The target is a DNA/RNA non-specific endonuclease from Micromonosporaceae.

Target sequence: MNRPLQPNMHYVERHTGYRYSTDGKGRVSSFGGKLQLAHGNRNSYQQGVSGGSDRLSTDQGGHLFAHIFRGPGERINLVPMDRTINLSDWKKMENTWANALKAGSDVQVSGRTFYPPGSSSLRPSHLLVTYQIDNQPPVVVPFRNK

Starting minibinder sequence: MDKEQIKKILQEMSKIFREIDKMDPEKFAEKRRKLSKKFLEAGLYDLASKLMSGKKDSTSLAEIFVDVFVDLKELVQ

Backbone model:
């Protein structure tokens, strides 16, 4: 069941402080926060070396913040996302974040989702993610969701 | 194709996106025209045309900018 969220909402997830905004059609339009690692990451790494991440196996929706970053399982953290993006460039970006966090760096993330003009589709056409590791220059990463 | 020239254009697009929410329409239109000129100077005629084809409302222009950004990054990968 794929229904819009509450429109024109600003939501802060209480456990992580991750923030989300919805547009007038109840679709996620922006998200962000200071990234955190989930507590079981060292154990998940040992198990995942043999079988890969369960994040890579899901087609139902792309997590804006993956479970390894304590991303919630709520619909506001899920968007329909092309399988190729989930398995390649998005995953590469997430690996960059995870490695930085494991090295003790701060990672600040801000993202936007875009929808075709005039459409009520809940599937974004593009995503744009900006992140900053410590005091390094911010990195802007665009995605086409085909 | 000069990949260093394209990388400099990518840096310029990144700067625009970092400020896009605070940019008024006249400033955005100026940045758009300057980018189109840089695309033309780099021989990227189809991308320059695509950049200038979008409607002038902010939502349509932002989507077109992200789409052009993806196309440009693919050229240097």
């Amino acid at each position: 069941m794929n229904r819009p969220l509450q429109p024109n909402m600003h939501y802060v997830e209480r456990h992580t402080g991750y923030r989300y905004s919805t547009d007038g059609k109840g679709r996620v339009s922006s998200f962000g926060g200071k990234l955190q690692l989930a507590h079981g990451n060292r154990n998940s790494y040992q198990q995942g070396v043999s079988g890969g991440s369960d994040r890579l196996s899901t087609d139902q929706g792309g997590h804006l913040f993956a479970h390894i970053f304590r991303g919630p399982g709520e619909r506001i953290n899920l968007v329909p996302m092309d399988r190729t993006i989930n398995l390649s460039d998005w995953k590469k970006m997430e690996n960059t974040w995870a490695n930085a966090l494991k090295a003790g760096s701060d990672v600040q993330v801000s993202g936007r989702t875009f929808y075709p003009p005039g459409s009520s589709s809940l599937r974004p056409s593009h995503l744009l993610v900006t992140y900053q590791i410590d005091n390094q220059p911010p990195v802007v990463v665009p995605f086409r969701n085909k | 194709m000069d990949k260093e020239q394209i990388k400099k254009i990518l840096q310029e697009m990144s700067k625009i996106f970092r400020e896009i929410d605070k940019m008024d329409p006249e400033k955005f239109a100026e940045k758009r025209r300057k980018l189109s000129k840089k695309f033309l100077e780099a021989g990227l005629y189809d991308l320059a045309s695509k950049l200038m084809s979008g409607k002038k409302d902010s939502t349509s222009l932002a989507e077109i900018f992200v789409d052009v950004f993806v196309d440009l990054k693919e050229l240097v990968q």

All structures and effects on binding described here are computed predictions, not measurements.

## Step 1: D67E

The starting design serves as the parent sequence until a swap improves on it. D67, in binder helix 4, lies against and hydrogen-bonds to target H126, and holds target R144 through a salt bridge and a backbone hydrogen bond. With D67E, predicted affinity decreases. Glutamate still touches H126 but loses the hydrogen bonds and the salt bridge. In this setting, the extra methylene probably puts the carboxylate out of register. The swap is dropped.

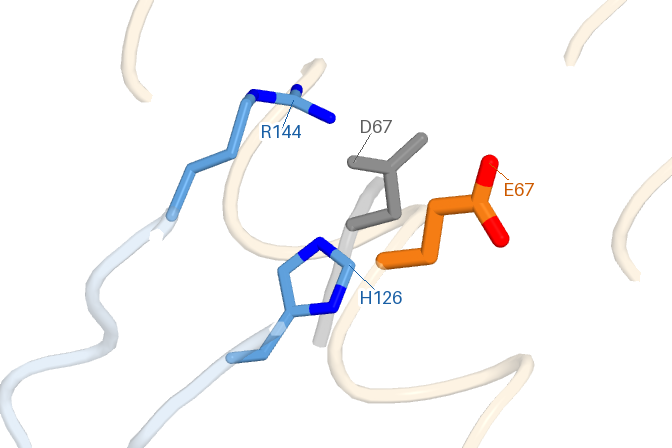
D67E beside target H126 and R144, with the old side chain in gray, the new one in orange and target residues in blue. Each close-up shows one of several predicted models, with close polar atoms joined by dashes; the text goes by what most predictions agree on, which may be fewer bonds.

## Step 2: F69Y

Binder F69, also in helix 4, rests on a hydrophobic patch formed by target L128, V140 and P142. F69Y is predicted to impair binding. Of these partners, tyrosine retains only P142, suggesting that the added hydroxyl fits poorly on this nonpolar surface. F69 stays.

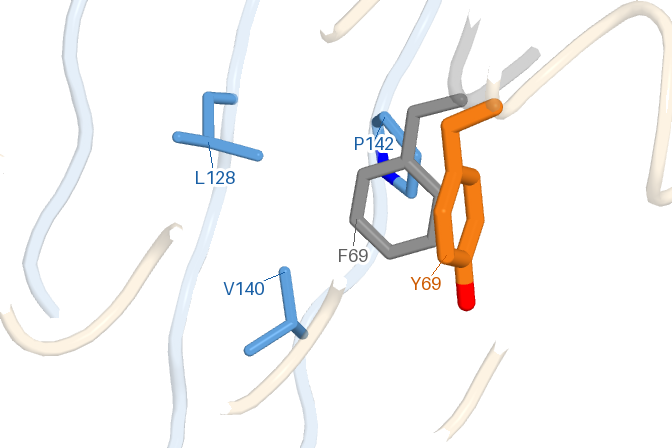
F69Y with target L128, V140 and P142.

## Step 3: E63K

In helix 4, binder E63 hydrogen-bonds to target S125 and leans on H126. Predicted affinity decreases with E63K. Lysine gives up both interactions and touches target F114 instead, which apparently does not compensate. The parent sequence is unchanged.

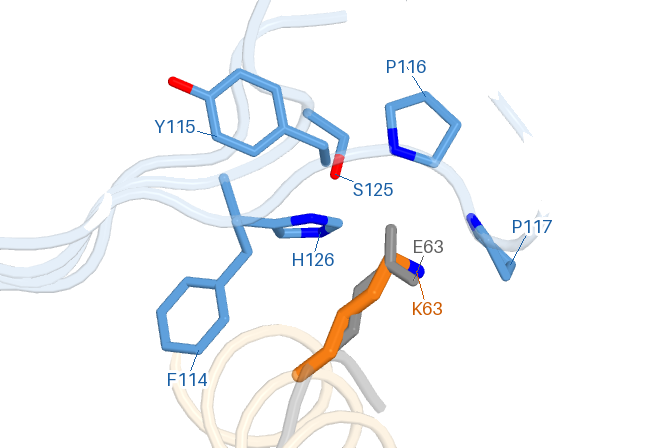
E63K with target F114, P117, S125 and H126 among the residues shown.

## Step 4: V70K

Binder V70 sits in helix 4 against the target strand bearing P142, F143 and R144. The V70K swap is predicted to impair binding. Lysine reaches target D89 to form a salt bridge and still meets P142 and R144, but loses F143. The close fit of a small side chain seems to be worth more than the new ion pair, and valine is retained.

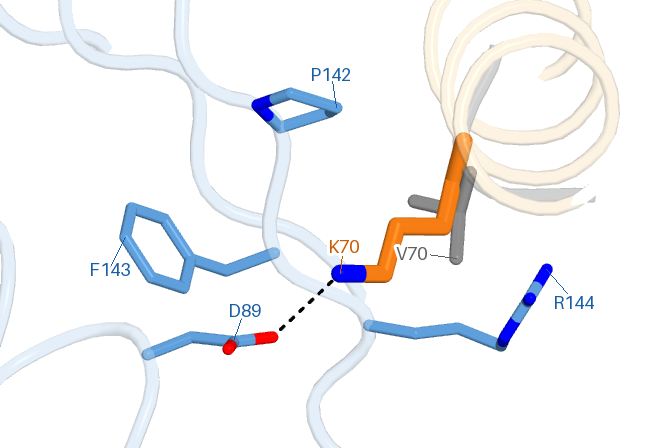
V70K with target D89, P142, F143 and R144.

## Step 5: S14V

S14, in binder helix 1, touches target V140. S14V leaves predicted affinity about the same. Valine only grazes V140. Elsewhere, binder F17 gains contact with V140 and binder R18 hydrogen-bonds to the backbone of target P138, while binder F69 loses L128 and V140. These shifts may cancel out, and the swap is not kept.

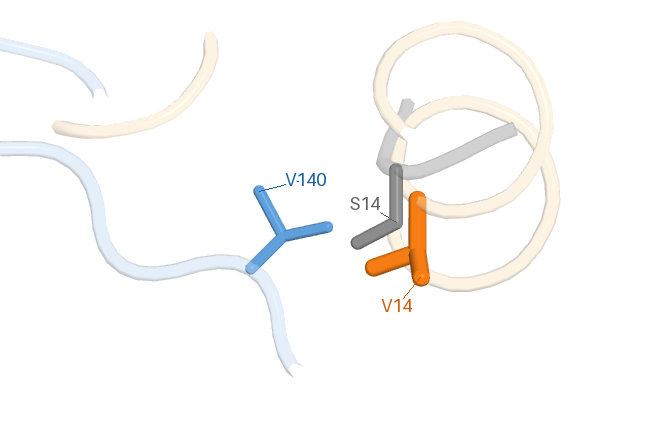
S14V next to target V140.

## Step 6: D67Y

This step returns to binder D67, the partner of target H126 and R144. When tyrosine takes its place, predicted affinity decreases. The ring lies against H126, but the hydrogen bond to that residue and the links to R144 disappear, and binder E63 loses its hydrogen bond to target S125. As in step 1, touching H126 appears insufficient without the polar interactions. D67 remains.

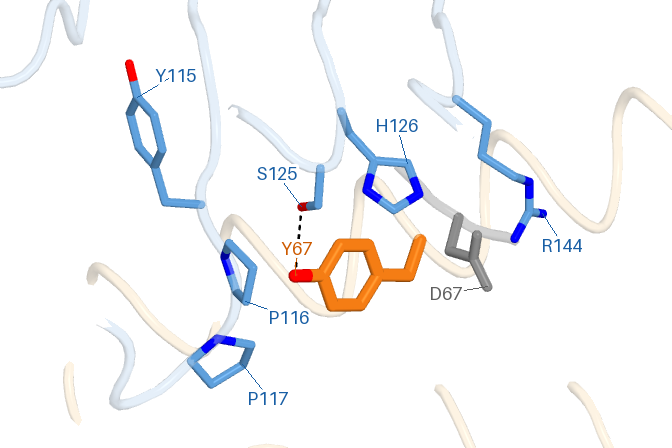
D67Y with target S125, H126, R144 and the Y115–P117 loop.

## Step 7: E19N

Binder E19 lies in helix 1 and makes no lasting contact with the target. E19N has essentially no effect on predicted binding. Asparagine also stays clear of the target, which probably explains why removing the charge matters so little. The parent sequence keeps E19.

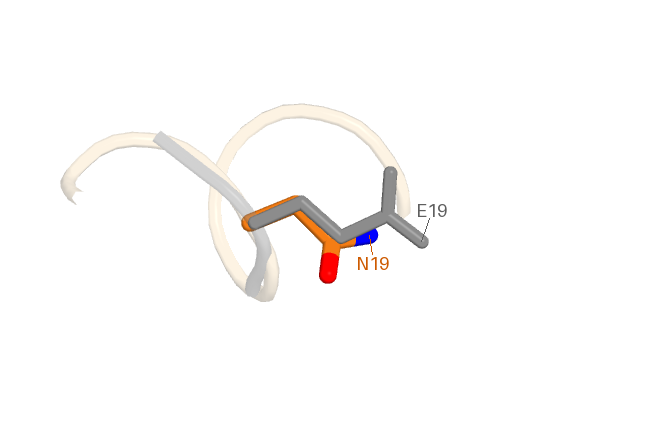
E19N, with no target residue near enough to be drawn.

## Step 8: F69W

F69W places a larger ring where binder F69 covers target L128, V140 and P142. The swap is predicted to impair binding. The complex cannot be modelled reliably, so no contacts can be assigned to tryptophan. Its bulk may be too much for the site, but that remains conjecture. Phenylalanine is retained.

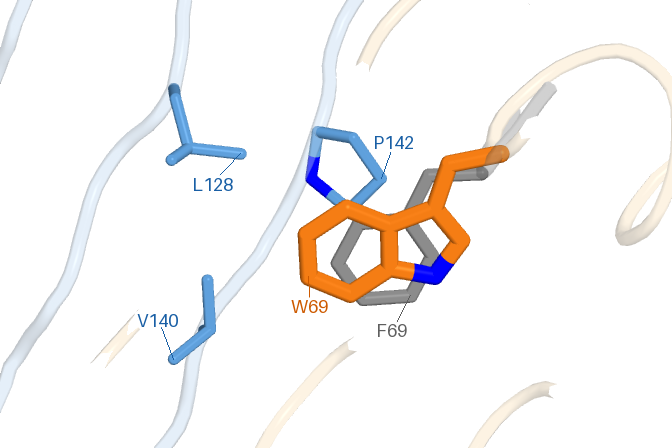
F69W with target L128, V140 and P142.

## Step 9: E63H

Binder E63, which contacts target S125 and H126, is swapped for histidine. Predicted affinity increases. H63 preserves the hydrogen bond to S125 and the contact with H126, and adds target P117. In helix 1, binder F17 and R18 pick up target F114 and T130, respectively. A largely uncharged side chain probably suits this ring-lined surface better than a carboxylate does. E63H enters the parent sequence.

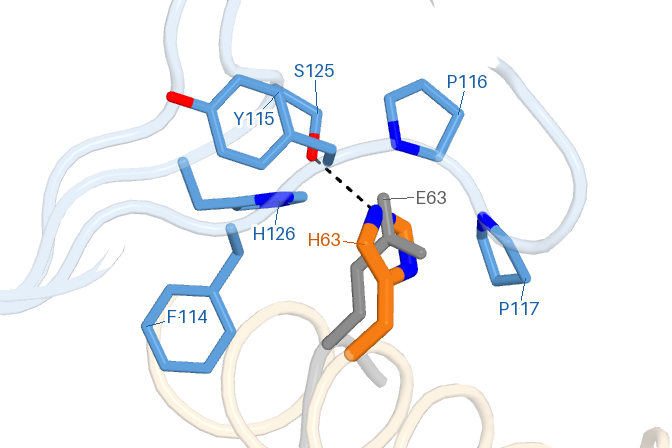
E63H with target F114, the Y115–P117 loop, S125 and H126.

## Step 10: H63I

The new binder H63 touches target P117 and H126 and hydrogen-bonds to S125. H63I is predicted to improve binding. Isoleucine cannot make that hydrogen bond, but it settles against target F114 and H126, while binder T59 takes over the contact with P117. Compact nonpolar contact thus seems more valuable here than the bond to S125. I63 is carried forward.

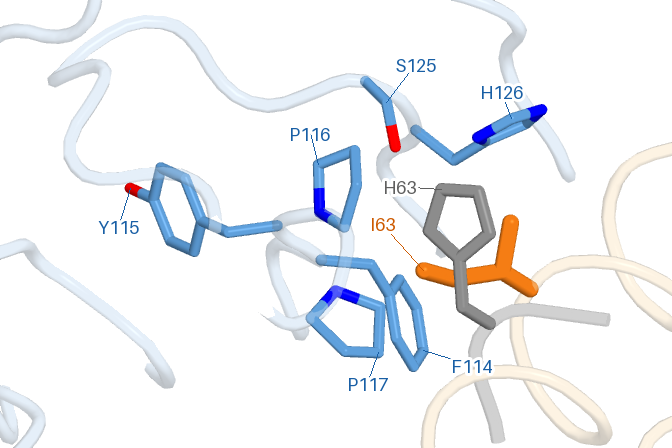
H63I with target F114, the Y115–P117 loop, S125 and H126.

## Step 11: F69Y

F69Y is tested again, now in the parent sequence containing I63, where binder F69 rests on target V140 and P142. Predicted affinity decreases sharply. Tyrosine again holds only P142. Binder S14 also loses V140, and binder F17 and V66 both lose target F114. The hydroxyl appears to unsettle the hydrophobic contacts of helices 1 and 4 together, and the swap is discarded.

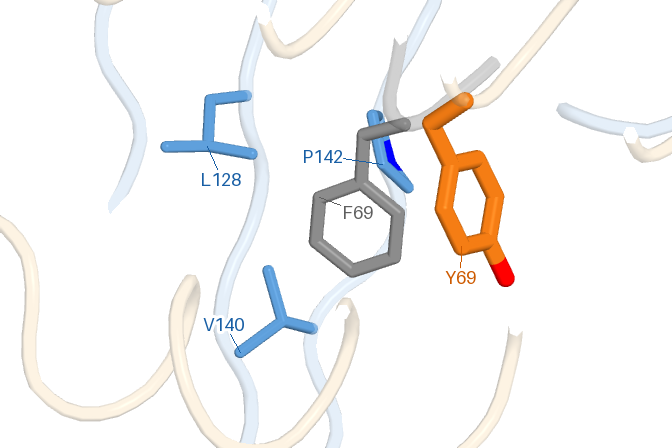
F69Y with target L128, V140 and P142.

## Step 12: I63F

Binder I63 lies against target F114 and H126. With I63F, predicted affinity decreases. Phenylalanine keeps H126 but trades F114 for the target loop of Y115, P116 and P117. Binder T59 loses P117, and binder V66 loses target P142. The larger ring probably displaces its neighbours, so its wider reach brings no benefit. I63 stays.

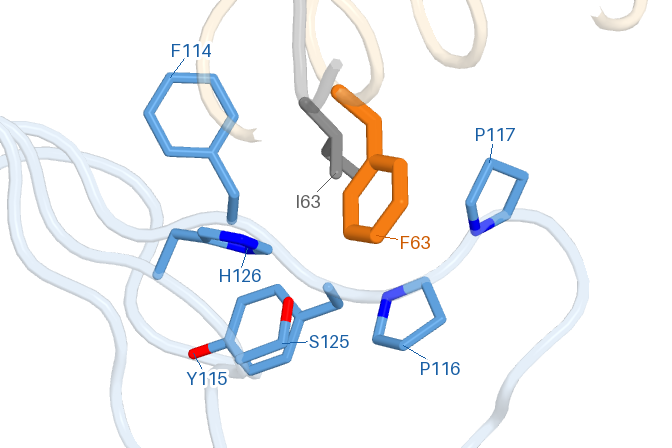
I63F with target F114, the Y115–P117 loop, S125 and H126.

## Step 13: V70I

V70I adds one carbon to the binder side chain that meets target P142, F143 and R144. It is predicted to impair binding severely. Isoleucine keeps the same partners, so its own contacts do not explain the result. Elsewhere, binder F17, R18 and V66 lose target F114, V140 and L128, respectively. The extra bulk may prop the surfaces apart, which would also fit the result with lysine. Valine is kept.

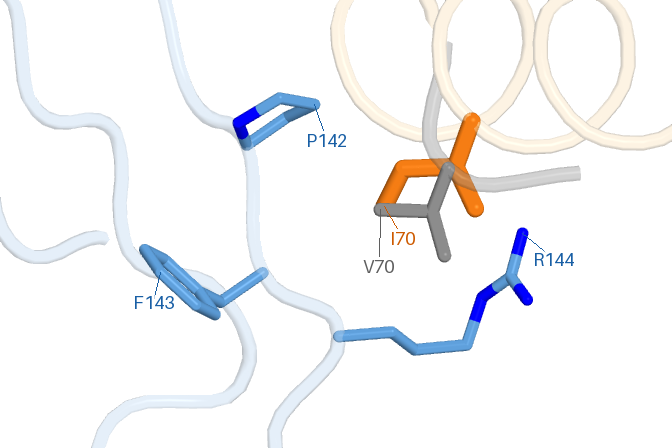
V70I with target P142, F143 and R144.

## Step 14: F17A

In helix 1, binder F17 contacts target F114 and L128. Trimming it with F17A increases predicted affinity. Alanine loses F114 but still touches L128. Binder D21 now lies against target R112, and binder E74 regains a salt bridge to target R144 that was lost in step 10. Removing the ring may relieve crowding and let the helices seat more comfortably. A17 joins the parent sequence.

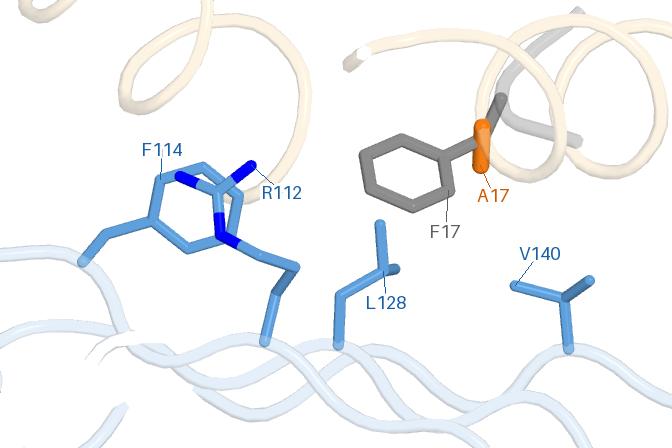
F17A with target R112, F114, L128 and V140.

## Step 15: I63D

I63D puts a short acidic side chain where binder I63 meets target F114 and H126. A large decrease in predicted affinity follows. Aspartate hydrogen-bonds to target S125 and H126 but provides none of isoleucine's nonpolar contact. The new bonds probably cannot repay that loss and the cost of shielding a charge from water, consistent with the poorer showing of glutamate and lysine here. The swap is dropped.

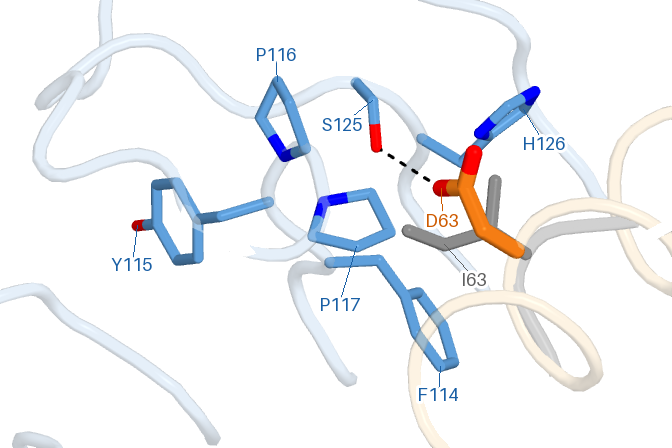
I63D with target F114, the Y115–P117 loop, S125 and H126.

## Step 16: T59E

Binder T59, in helix 4, touches target P117. Predicted affinity is essentially unchanged by T59E. Glutamate keeps P117 and forms a salt bridge with target R112, while binder D21 no longer rests against that arginine. The new ion pair may merely offset the lost contact. T59 remains in the parent sequence.

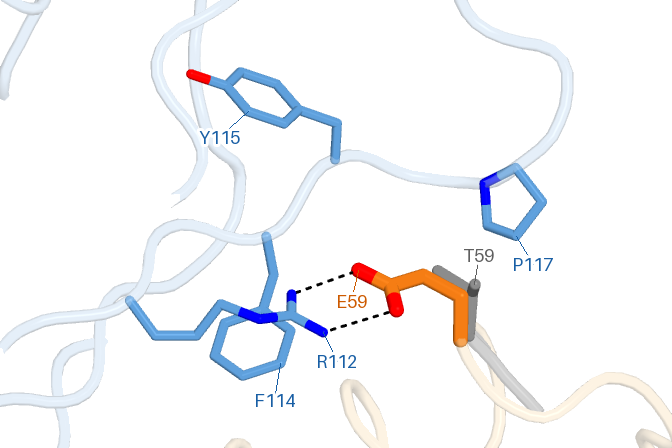
T59E with target R112, F114, Y115 and P117.

## Step 17: R18I

Binder R18 extends from helix 1 over target P138 and V140. R18I makes no clear difference to predicted binding. Isoleucine touches the same residues, suggesting that the aliphatic part of arginine supplies the contact and that its charge matters little. The swap is not adopted.

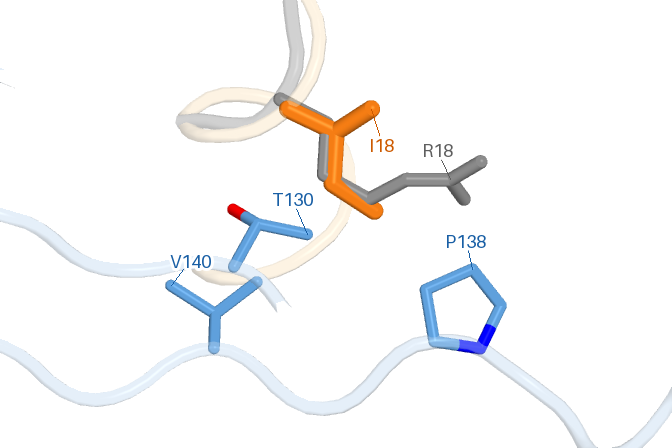
R18I with target T130, P138 and V140.

## Step 18: D67E

D67E is revisited in the parent sequence containing A17 and I63, where binder D67 still hydrogen-bonds to target H126 and holds R144 by both side chain and backbone. Predicted affinity stays about level. Unlike in step 1, glutamate keeps the H126 hydrogen bond and the R144 salt bridge, although the backbone hydrogen bond is lost. The longer acid seems tolerable when it can maintain those side-chain interactions. With no gain, D67 is retained.

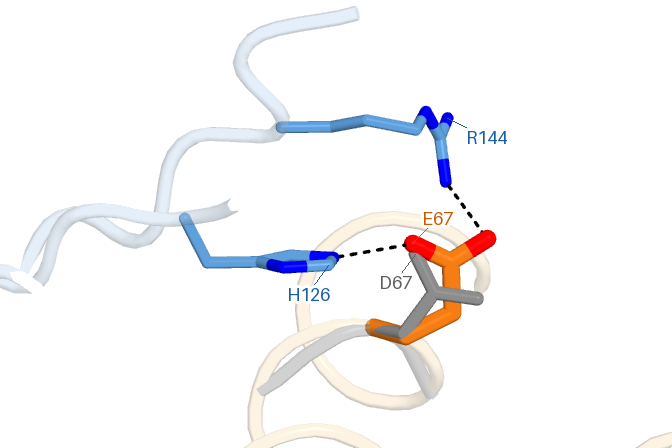
D67E with target H126 and R144.

## Final design and target preferences

The best design is the starting sequence with F17A/E63I, position 63 having passed through histidine. Its predicted affinity is far higher than that of the starting design, and its interface is modelled with confidence.

Final sequence: MDKEQIKKILQEMSKIAREIDKMDPEKFAEKRRKLSKKFLEAGLYDLASKLMSGKKDSTSLAIIFVDVFVDLKELVQ

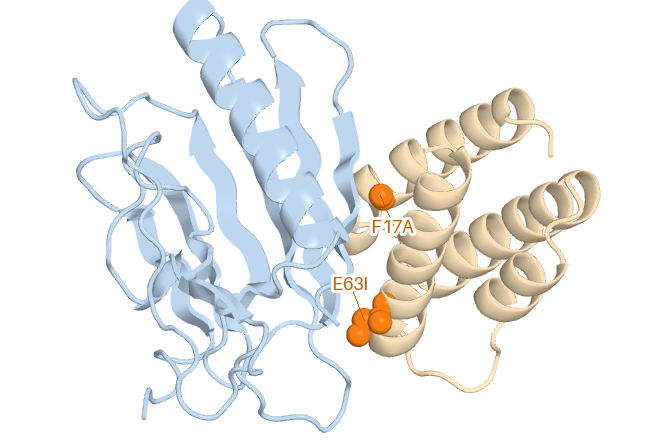
The final complex, with the target in pale blue, the binder in pale orange and the side chains that differ from the start as orange spheres.

The predictions favor a binder that lays closely sized nonpolar side chains from helix 4 across target F114, H126, L128, V140, P142 and F143. Binder position 63 does best with isoleucine, ahead of histidine, phenylalanine and the charged residues tested. Position 69 prefers phenylalanine to tyrosine or tryptophan, and position 70 prefers valine to isoleucine or lysine. Binder V66 lies amid these contacts but was not varied. In helix 1, alanine is favored over phenylalanine at position 17, beside target L128.

At binder position 67, the predictions favor an acid that engages both target H126 and R144, with aspartate more dependable than glutamate. Binder D71 and E74 also pair with R144, and D21 with target R112, though their contributions were not tested. Binder positions 14, 18, 19 and 59 each tolerate the swap tried without benefit.

The changes to avoid, according to the predictions, are added bulk at binder positions 69 and 70, charge at 63 and loss of the acid at 67. New salt bridges or hydrogen bonds are not expected to help when they come at the expense of a close nonpolar fit.